The target is Cmr5, a small, mostly helical bacterial protein of the type III-B CRISPR system.

Target sequence: MKTRDQVRAERANALVTALKPETLEEYVGELRELPAMVVQSGIGPTLAFFKARSGPVRSTLYDHLSSWVCEIVFAEPKGDLLTLVMANPASKLMRAQEEALSLAAWLRRFAEARDPKARKS

The starting binder, a 94-residue miniprotein: LSLETFKKLLKAIVIFADVYKKFKKKKKKGGNGKENLKKGYKAAKKYAIKNGVPKKIFKRYMKEFLRMFYDDDDDDDFSSDDIAFLFKLFDDDD

Computed backbone of the complex, before any changes:
């Protein structure tokens, strides 16, 4: 029987594998900054920032987090994460934040593994 | 901080983001990043005050949110001078 974390890792691997190789460096960069933004400001403001200062890679990362968290926390696989975060109780916000950070950790691991520049420390 | 106040602050943040993005699109080719930030701030403040969010709490929350814009290098539509102007706006708002 697969754990929630195993399912999360499988989703993250699939999402990263679908990325165009040329976007990996920027995608990793966004993922490196994301945990601090969420810890400092919360998931809601971080998502609002992503929408205010969007670009192709940031929008892709938003969609990756949104599709997973909407499905797992809100049972709304076609929902929009920021919309659902605003419409739901604070307890759901904490769950959404935890789940987003957990997926982001796997996304970062898989993206760094595929990004040649991330391996050149 | 109550649940209701927190959700009102988040809604104010979303209003800021929507207004900023809207005016950034319209003024990108001759726009003033400072004015876009100012319009976003004023819209968010109007909402927060109308809905009973204390001014001190609103300003603190908005300052933390706007720090993300300062550290972002997505676009050249504003600079550290634009952020300094916005922090000055916070001081003058009282």
């Amino acid at each position: 029987m697969k754990t929630r974390d195993q399912v999360r890792a499988e989703r993250a691997n699939a999402l990263v594998t679908a990325l165009k190789p040329e976007t990996l460096e920027e995608y990793v960069g966004e993922l490196r900054e994301l945990p601090a933004m969420v810890v400092q400001s919360g998931i809601g403001p971080t998502l609002a920032f992503f929408k205010a200062r969007s670009g192709p890679v940031r929008s892709t990362l938003y969609d990756h987090l949104s599709s997973w968290v909407c499905e797992i926390v809100f049972a709304e696989p076609k929902g929009d994460l920021l919309t659902l975060v605003m419409a739901n109780p604070a307890s759901k916000l904490m769950r959404a934040q935890e789940e987003a950070l957990s997926l982001a950790a796997w996304l970062r691991r898989f993206a760094e593994a595929r990004d040649p520049k991330a391996r050149k420390s | 901080l109550s649940l209701e106040t927190f959700k009102k602050l988040l809604k104010a943040i979303v209003i800021f983001a929507d207004v900023y993005k809207k005016f950034k699109k319209k003024k990108k080719k001759g726009g003033n990043g400072k004015e876009n930030l100012k319009k976003g701030y004023k819209a968010a403040k109007k909402y927060a005050i109308k809905n009973g969010v204390p001014k001190k709490i609103f300003k603190r929350y908005m300052k933390e949110f706007l720090r993300m814009f300062y550290d972002d290098d997505d676009d050249d539509d504003f600079s550290s001078d634009d952020i300094a102007f916005l922090f000055k706006l916070f001081d003058d708002d009282d």

The site on the target is largely helical, running from M37 to R58 and from L82 to M94. All structures and binding changes here come from computation, and none has been measured in a laboratory. Each step makes one substitution in the reference, the best design so far. The first reference is the starting binder, which the model cannot place on the target with confidence.

The first step is D75→N, which removes a charge from a binder loop with no reliable contacts yet. Should we class it as predicted to enhance affinity, reduce it, or leave it alone?

Result: Affinity-reducing, by prediction. The binder still has no dependable position, so contacts cannot explain the loss.

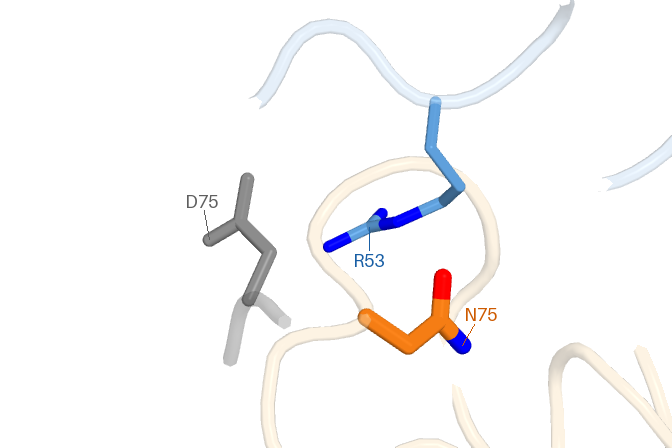
D75→N near target R53, with the old side chain in gray, the new one in orange and target residues in blue. These views use one predicted model apiece and draw its polar contacts as dashes; the text goes by what most predictions agree on, which may be fewer bonds.

M68→I puts a branched side chain in the binder's third helix, where the methionine's partners are as yet unknown. Plainly put, is it expected to help or harm binding?

Result: Harm, in the model. The placement remains uncertain, and the reference is unchanged.

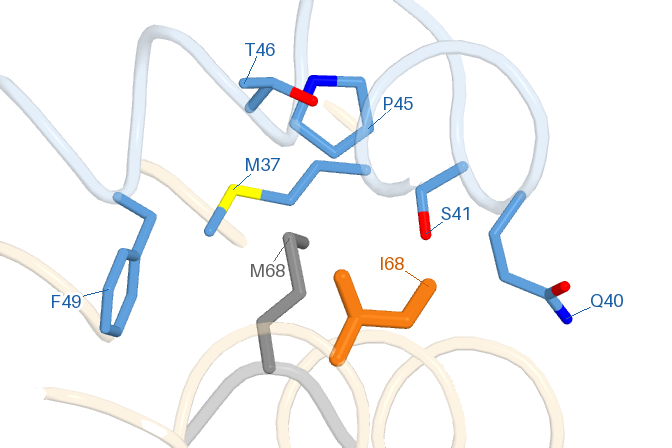
M68→I with target M37, S41, P45 and F49.

Next door, F69→W enlarges an aromatic ring that also lacks established contacts. Is the binder predicted to become stickier?

Result: No, less sticky, as computed. No trustworthy complex emerges to show why.

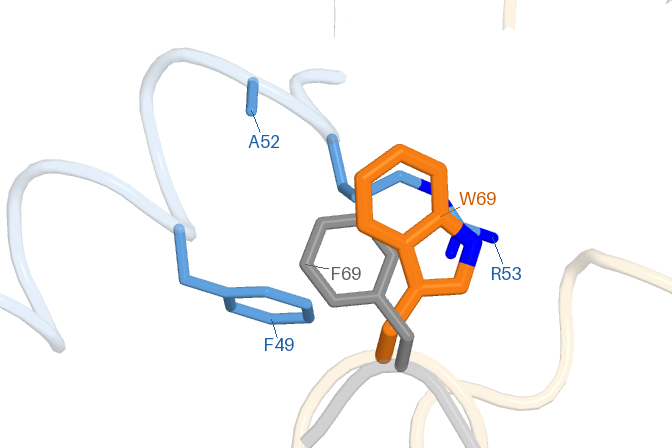
F69→W with target F49, A52 and R53.

A17→L lengthens a side chain in the binder's first helix, where the alanine has no assignable partner. Does the modelled variant hold the target more tightly?

Result: Seemingly yes. The binder now takes a definite position, with L17 resting against target A48 and A52. Alanines leave room on a helix surface, and leucine probably reaches across a gap that a methyl group could not. This variant becomes the reference.

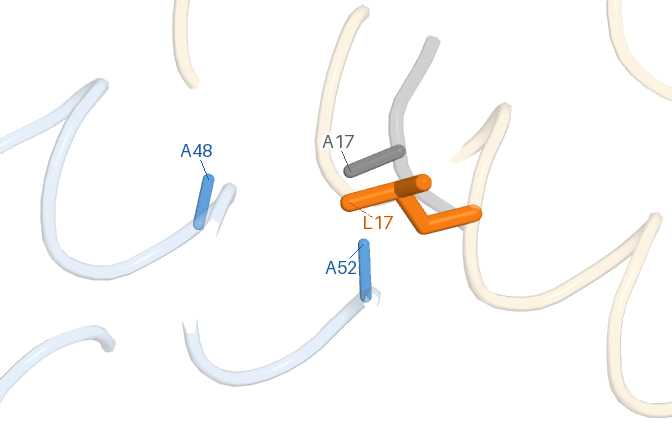
A17→L with target A48 and A52.

In this reference, binder M68 lies against target S41, P45 and F49. Is M68→Y predicted to strengthen or weaken binding?

Result: Predicted to weaken it greatly. The model can no longer settle on a binding position. With isoleucine also losing earlier, the likely lesson is that this spot suits a slender, flexible chain better than a branch or a ring.

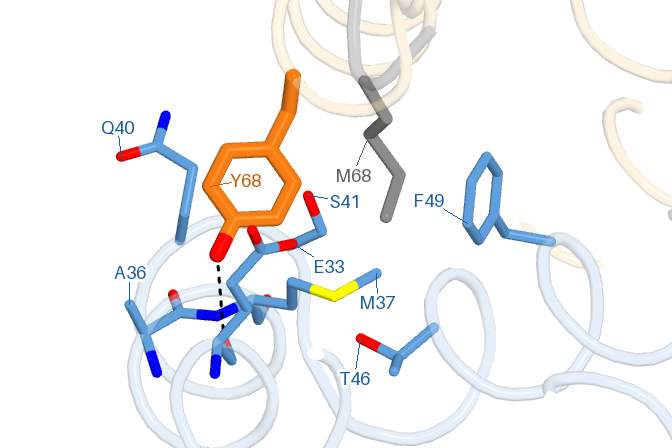
M68→Y with target M37, S41, T46 and F49.

Binder F69 contacts target F49, A52 and R53. Would F69→M, exchanging the ring for a flexible chain, be expected to outcompete the reference?

Result: No, plausibly it would lose. The docking becomes uncertain. A flat ring may cover target F49 and the stalk of R53 in a way that methionine cannot.

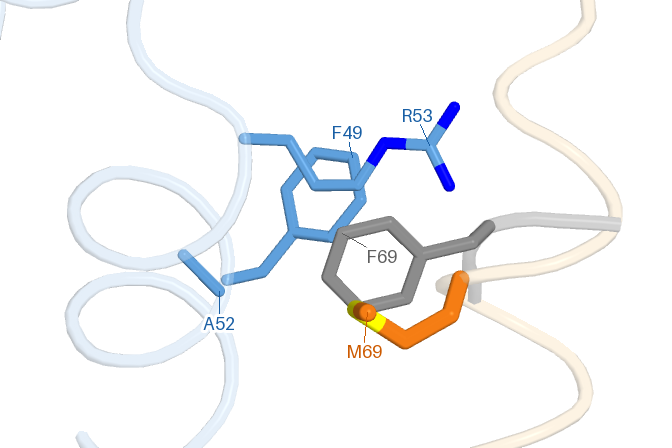
F69→M with target F49, A52 and R53.

Binder L10, in the first helix, nestles among target G44, P45, L82 and M86. How should we classify the predicted effect on affinity of its isomer, L10→I?

Result: Strongly affinity-reducing in the model, which loses its clear placement of the binder. Size and greasiness are unchanged, so shape is the likely cause. Isoleucine branches beside the backbone, which may fit this hollow poorly and is also less favorable in a helix.

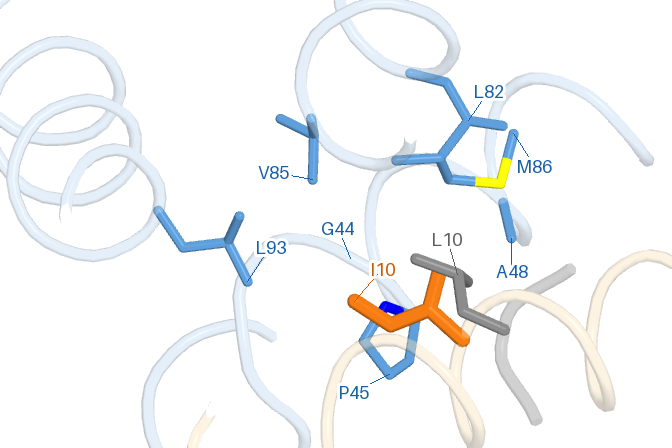
L10→I with target G44, P45, L82 and M86.

One turn along, binder V14 touches target L82 and M86. Does adding one carbon, with V14→I, help or harm predicted binding?

Result: It harms, by prediction, and leaves no reliable arrangement of the two proteins. Valine perhaps already fills the available space.

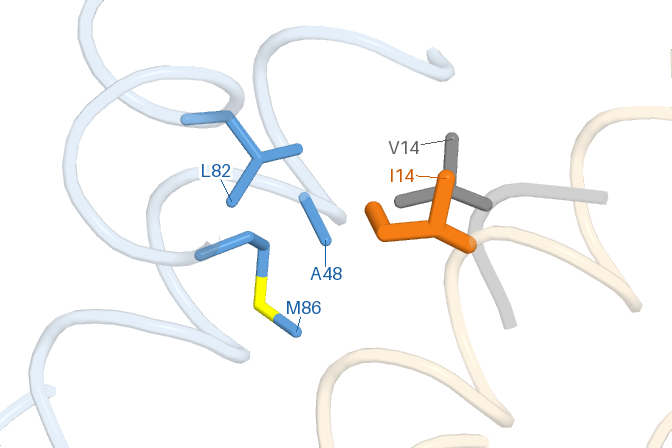
V14→I with target L82 and M86.

Binder F65, in the third helix, sits on target P45, A48 and F49. Does F65→M make the modelled binder stickier?

Result: No, it is computed to be far less sticky, and its position is again in doubt. Aromatic rings pack well against proline and other aromatics, and methionine probably cannot replace that broad, rigid face.

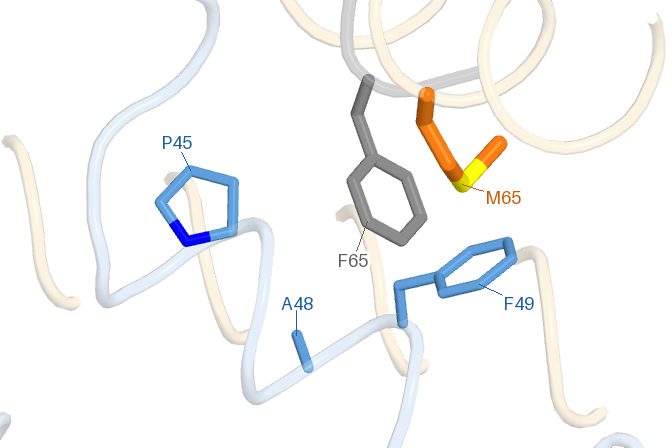
F65→M with target P45, A48 and F49.

F69→W returns, this time in the binder carrying L17, where F69 meets target F49, A52 and R53. Is the variant expected to grip more tightly?

Result: Seemingly not; its predicted grip loosens, and the docking is no longer secure. Since methionine also loses here, the position appears to need a particular shape, and tryptophan's double ring may be too bulky.

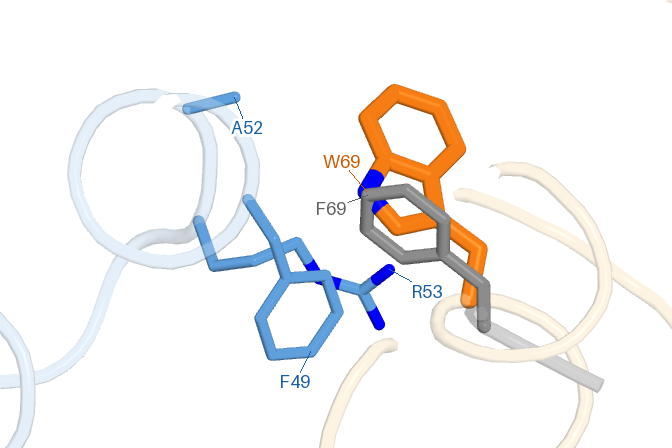
F69→W in the L17 binder, with target F49, A52 and R53.

E64→N replaces an acid in the binder's third helix with a shorter, neutral amide. The glutamate makes no lasting contact with the target. Will predicted binding strengthen or weaken?

Result: Predicted to strengthen. N64 makes no lasting contact either, but binder K7 now leans on target M86, while binder D77 loses a hydrogen bond to target S54. The benefit is presumably indirect, and these contacts do not settle its cause. The new reference carries L17 and N64.

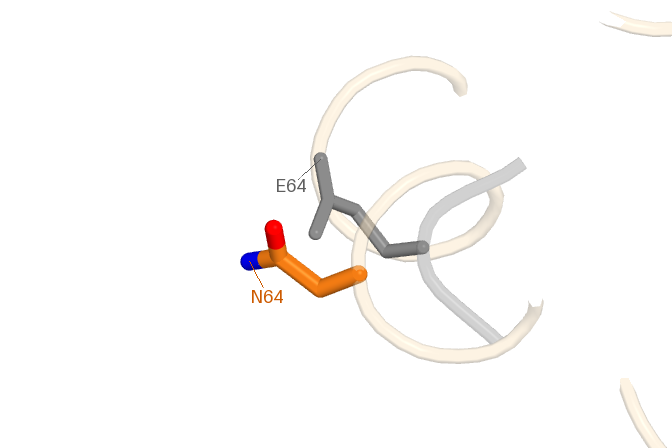
E64→N, with no target residue close enough to be drawn.

D75→N comes up again in this reference, where the loop aspartate has no consistent partner on the target. Would the variant be predicted to win a competition with the reference?

Result: No, plausibly it would lose. N75 only grazes target R53. The acidic loop lies near that positively charged arginine, so removing a negative charge may weaken an attraction that needs no direct contact.

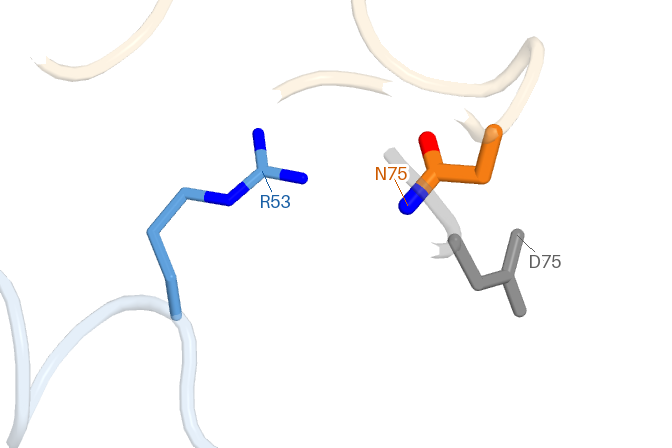
D75→N in the binder carrying L17 and N64, with target R53.

L10→V shortens the binder side chain lodged against target G44, P45, L82 and M86. Is its predicted effect to enhance or reduce affinity?

Result: To reduce it sharply, as modelled, with no convincing placement left. Valine shares isoleucine's early branch, and both lose heavily. This suggests that the hollow needs leucine's shape, with the fork one carbon farther out.

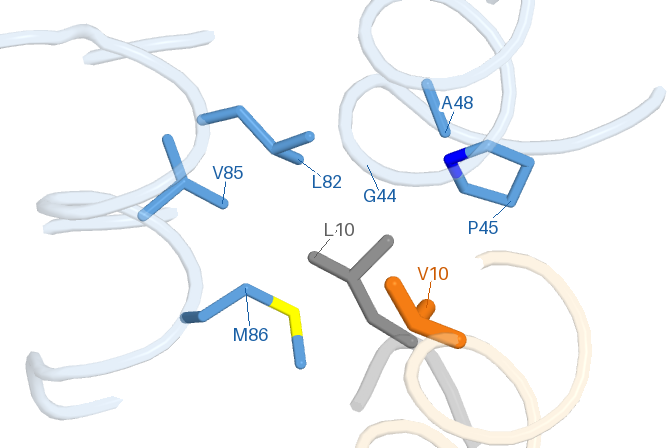
L10→V with target G44, P45, L82 and M86.

F6→Q swaps an aromatic ring for a polar amide in the binder's first helix, where the phenylalanine just brushes target L93. Is that expected to help or harm binding?

Result: It helps, by prediction. Q6 brushes L93 just as lightly, and far along the chain binder D77 gains a backbone hydrogen bond with target R53. The ring apparently contributes little at this edge, though the local contacts do not explain the gain. Q6 joins L17 and N64 in the reference.

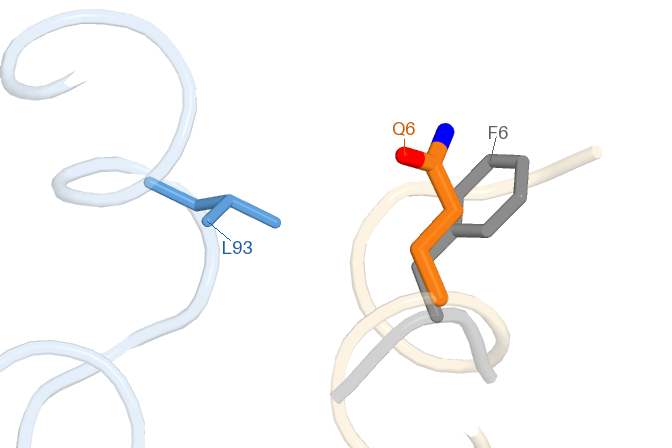
F6→Q with target L93.

F69→Y adds a single hydroxyl to the binder ring that lies on target F49, A52 and R53. Is the computed binder any stickier?

Result: No, much less sticky in the prediction. Y69 keeps target F49 and R53 but loses A52, and binder D77 loses its backbone hydrogen bond with R53. The hydroxyl may displace the ring from a close, nonpolar fit. Phenylalanine thus beats tyrosine, tryptophan and methionine here.

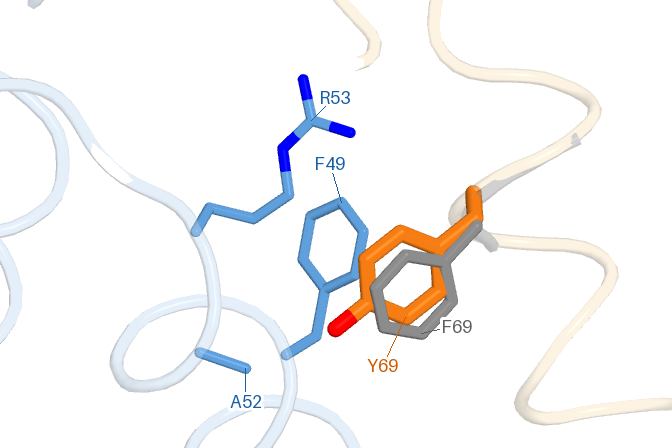
F69→Y with target F49, A52 and R53.

Binder F78, in a loop, engages target R53 through a backbone hydrogen bond. With F78→M, does the modelled variant hold on more tightly?

Result: Seemingly yes. M78 keeps that bond, which needs no particular side chain, while binder K11 slips away from target M86. The contacts offer no clear reason for the gain, although a flexible side chain might let the loop settle more easily. M78 is kept in the reference.

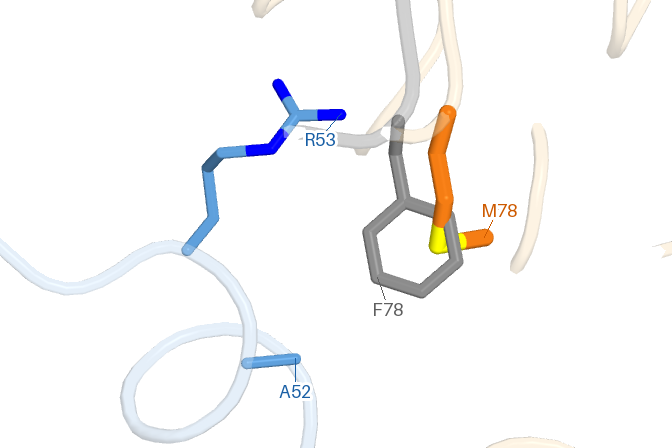
F78→M with target A52 and R53.

The best design overall combines A17→L, E64→N, F6→Q and F78→M. Its predicted binding is far better than that of the start, and its interface is modelled with confidence.

Final sequence: LSLETQKKLLKAIVIFLDVYKKFKKKKKKGGNGKENLKKGYKAAKKYAIKNGVPKKIFKRYMKNFLRMFYDDDDDDDMSSDDIAFLFKLFDDDD

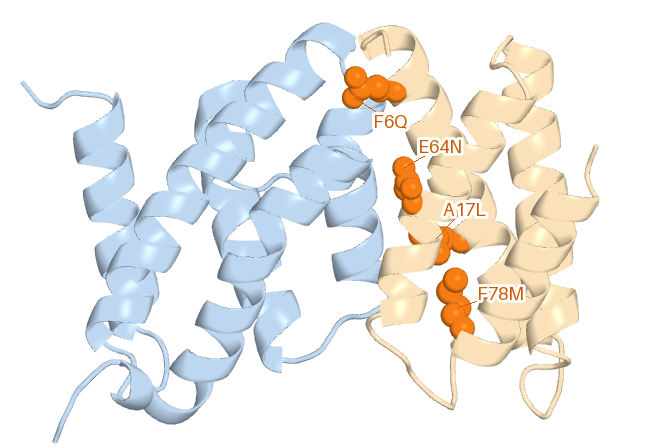
The whole final complex, with the target in pale blue, the binder in pale orange and the side chains that differ from the start as orange spheres.

What, then, does this target want? The predictions favor two binder helices presenting closely fitted nonpolar side chains. On the first, they favor leucine at 17 to reach target A48 and A52, leucine at 10 among G44, P45, L82 and M86, and a compact valine at 14 against M86. Binder L3, K7 and I13 extend this face, though they are untested by substitution. On the third helix, they favor phenylalanines at 65 and 69 and methionine at 68, all gathered around target F49, with binder Y61 hydrogen bonding to the backbone of target S41.

Beside this core, the predictions favor an acidic loop facing the target's arginines. Binder D72 forms salt bridges with target R53 and R58, binder D77 and M78 make backbone hydrogen bonds with R53, and aspartate is preferred to asparagine at 75. At the margins, Q6, N64 and M78 are favored without adding direct contacts of their own.

The predictions disfavor even conservative exchanges in the core: an early branch at 10, extra bulk at 14, isoleucine or tyrosine at 68, loss of the ring at 65 or 69, and a larger or hydroxylated ring at 69. On this surface, the right shape appears to count for more than hydrophobicity alone.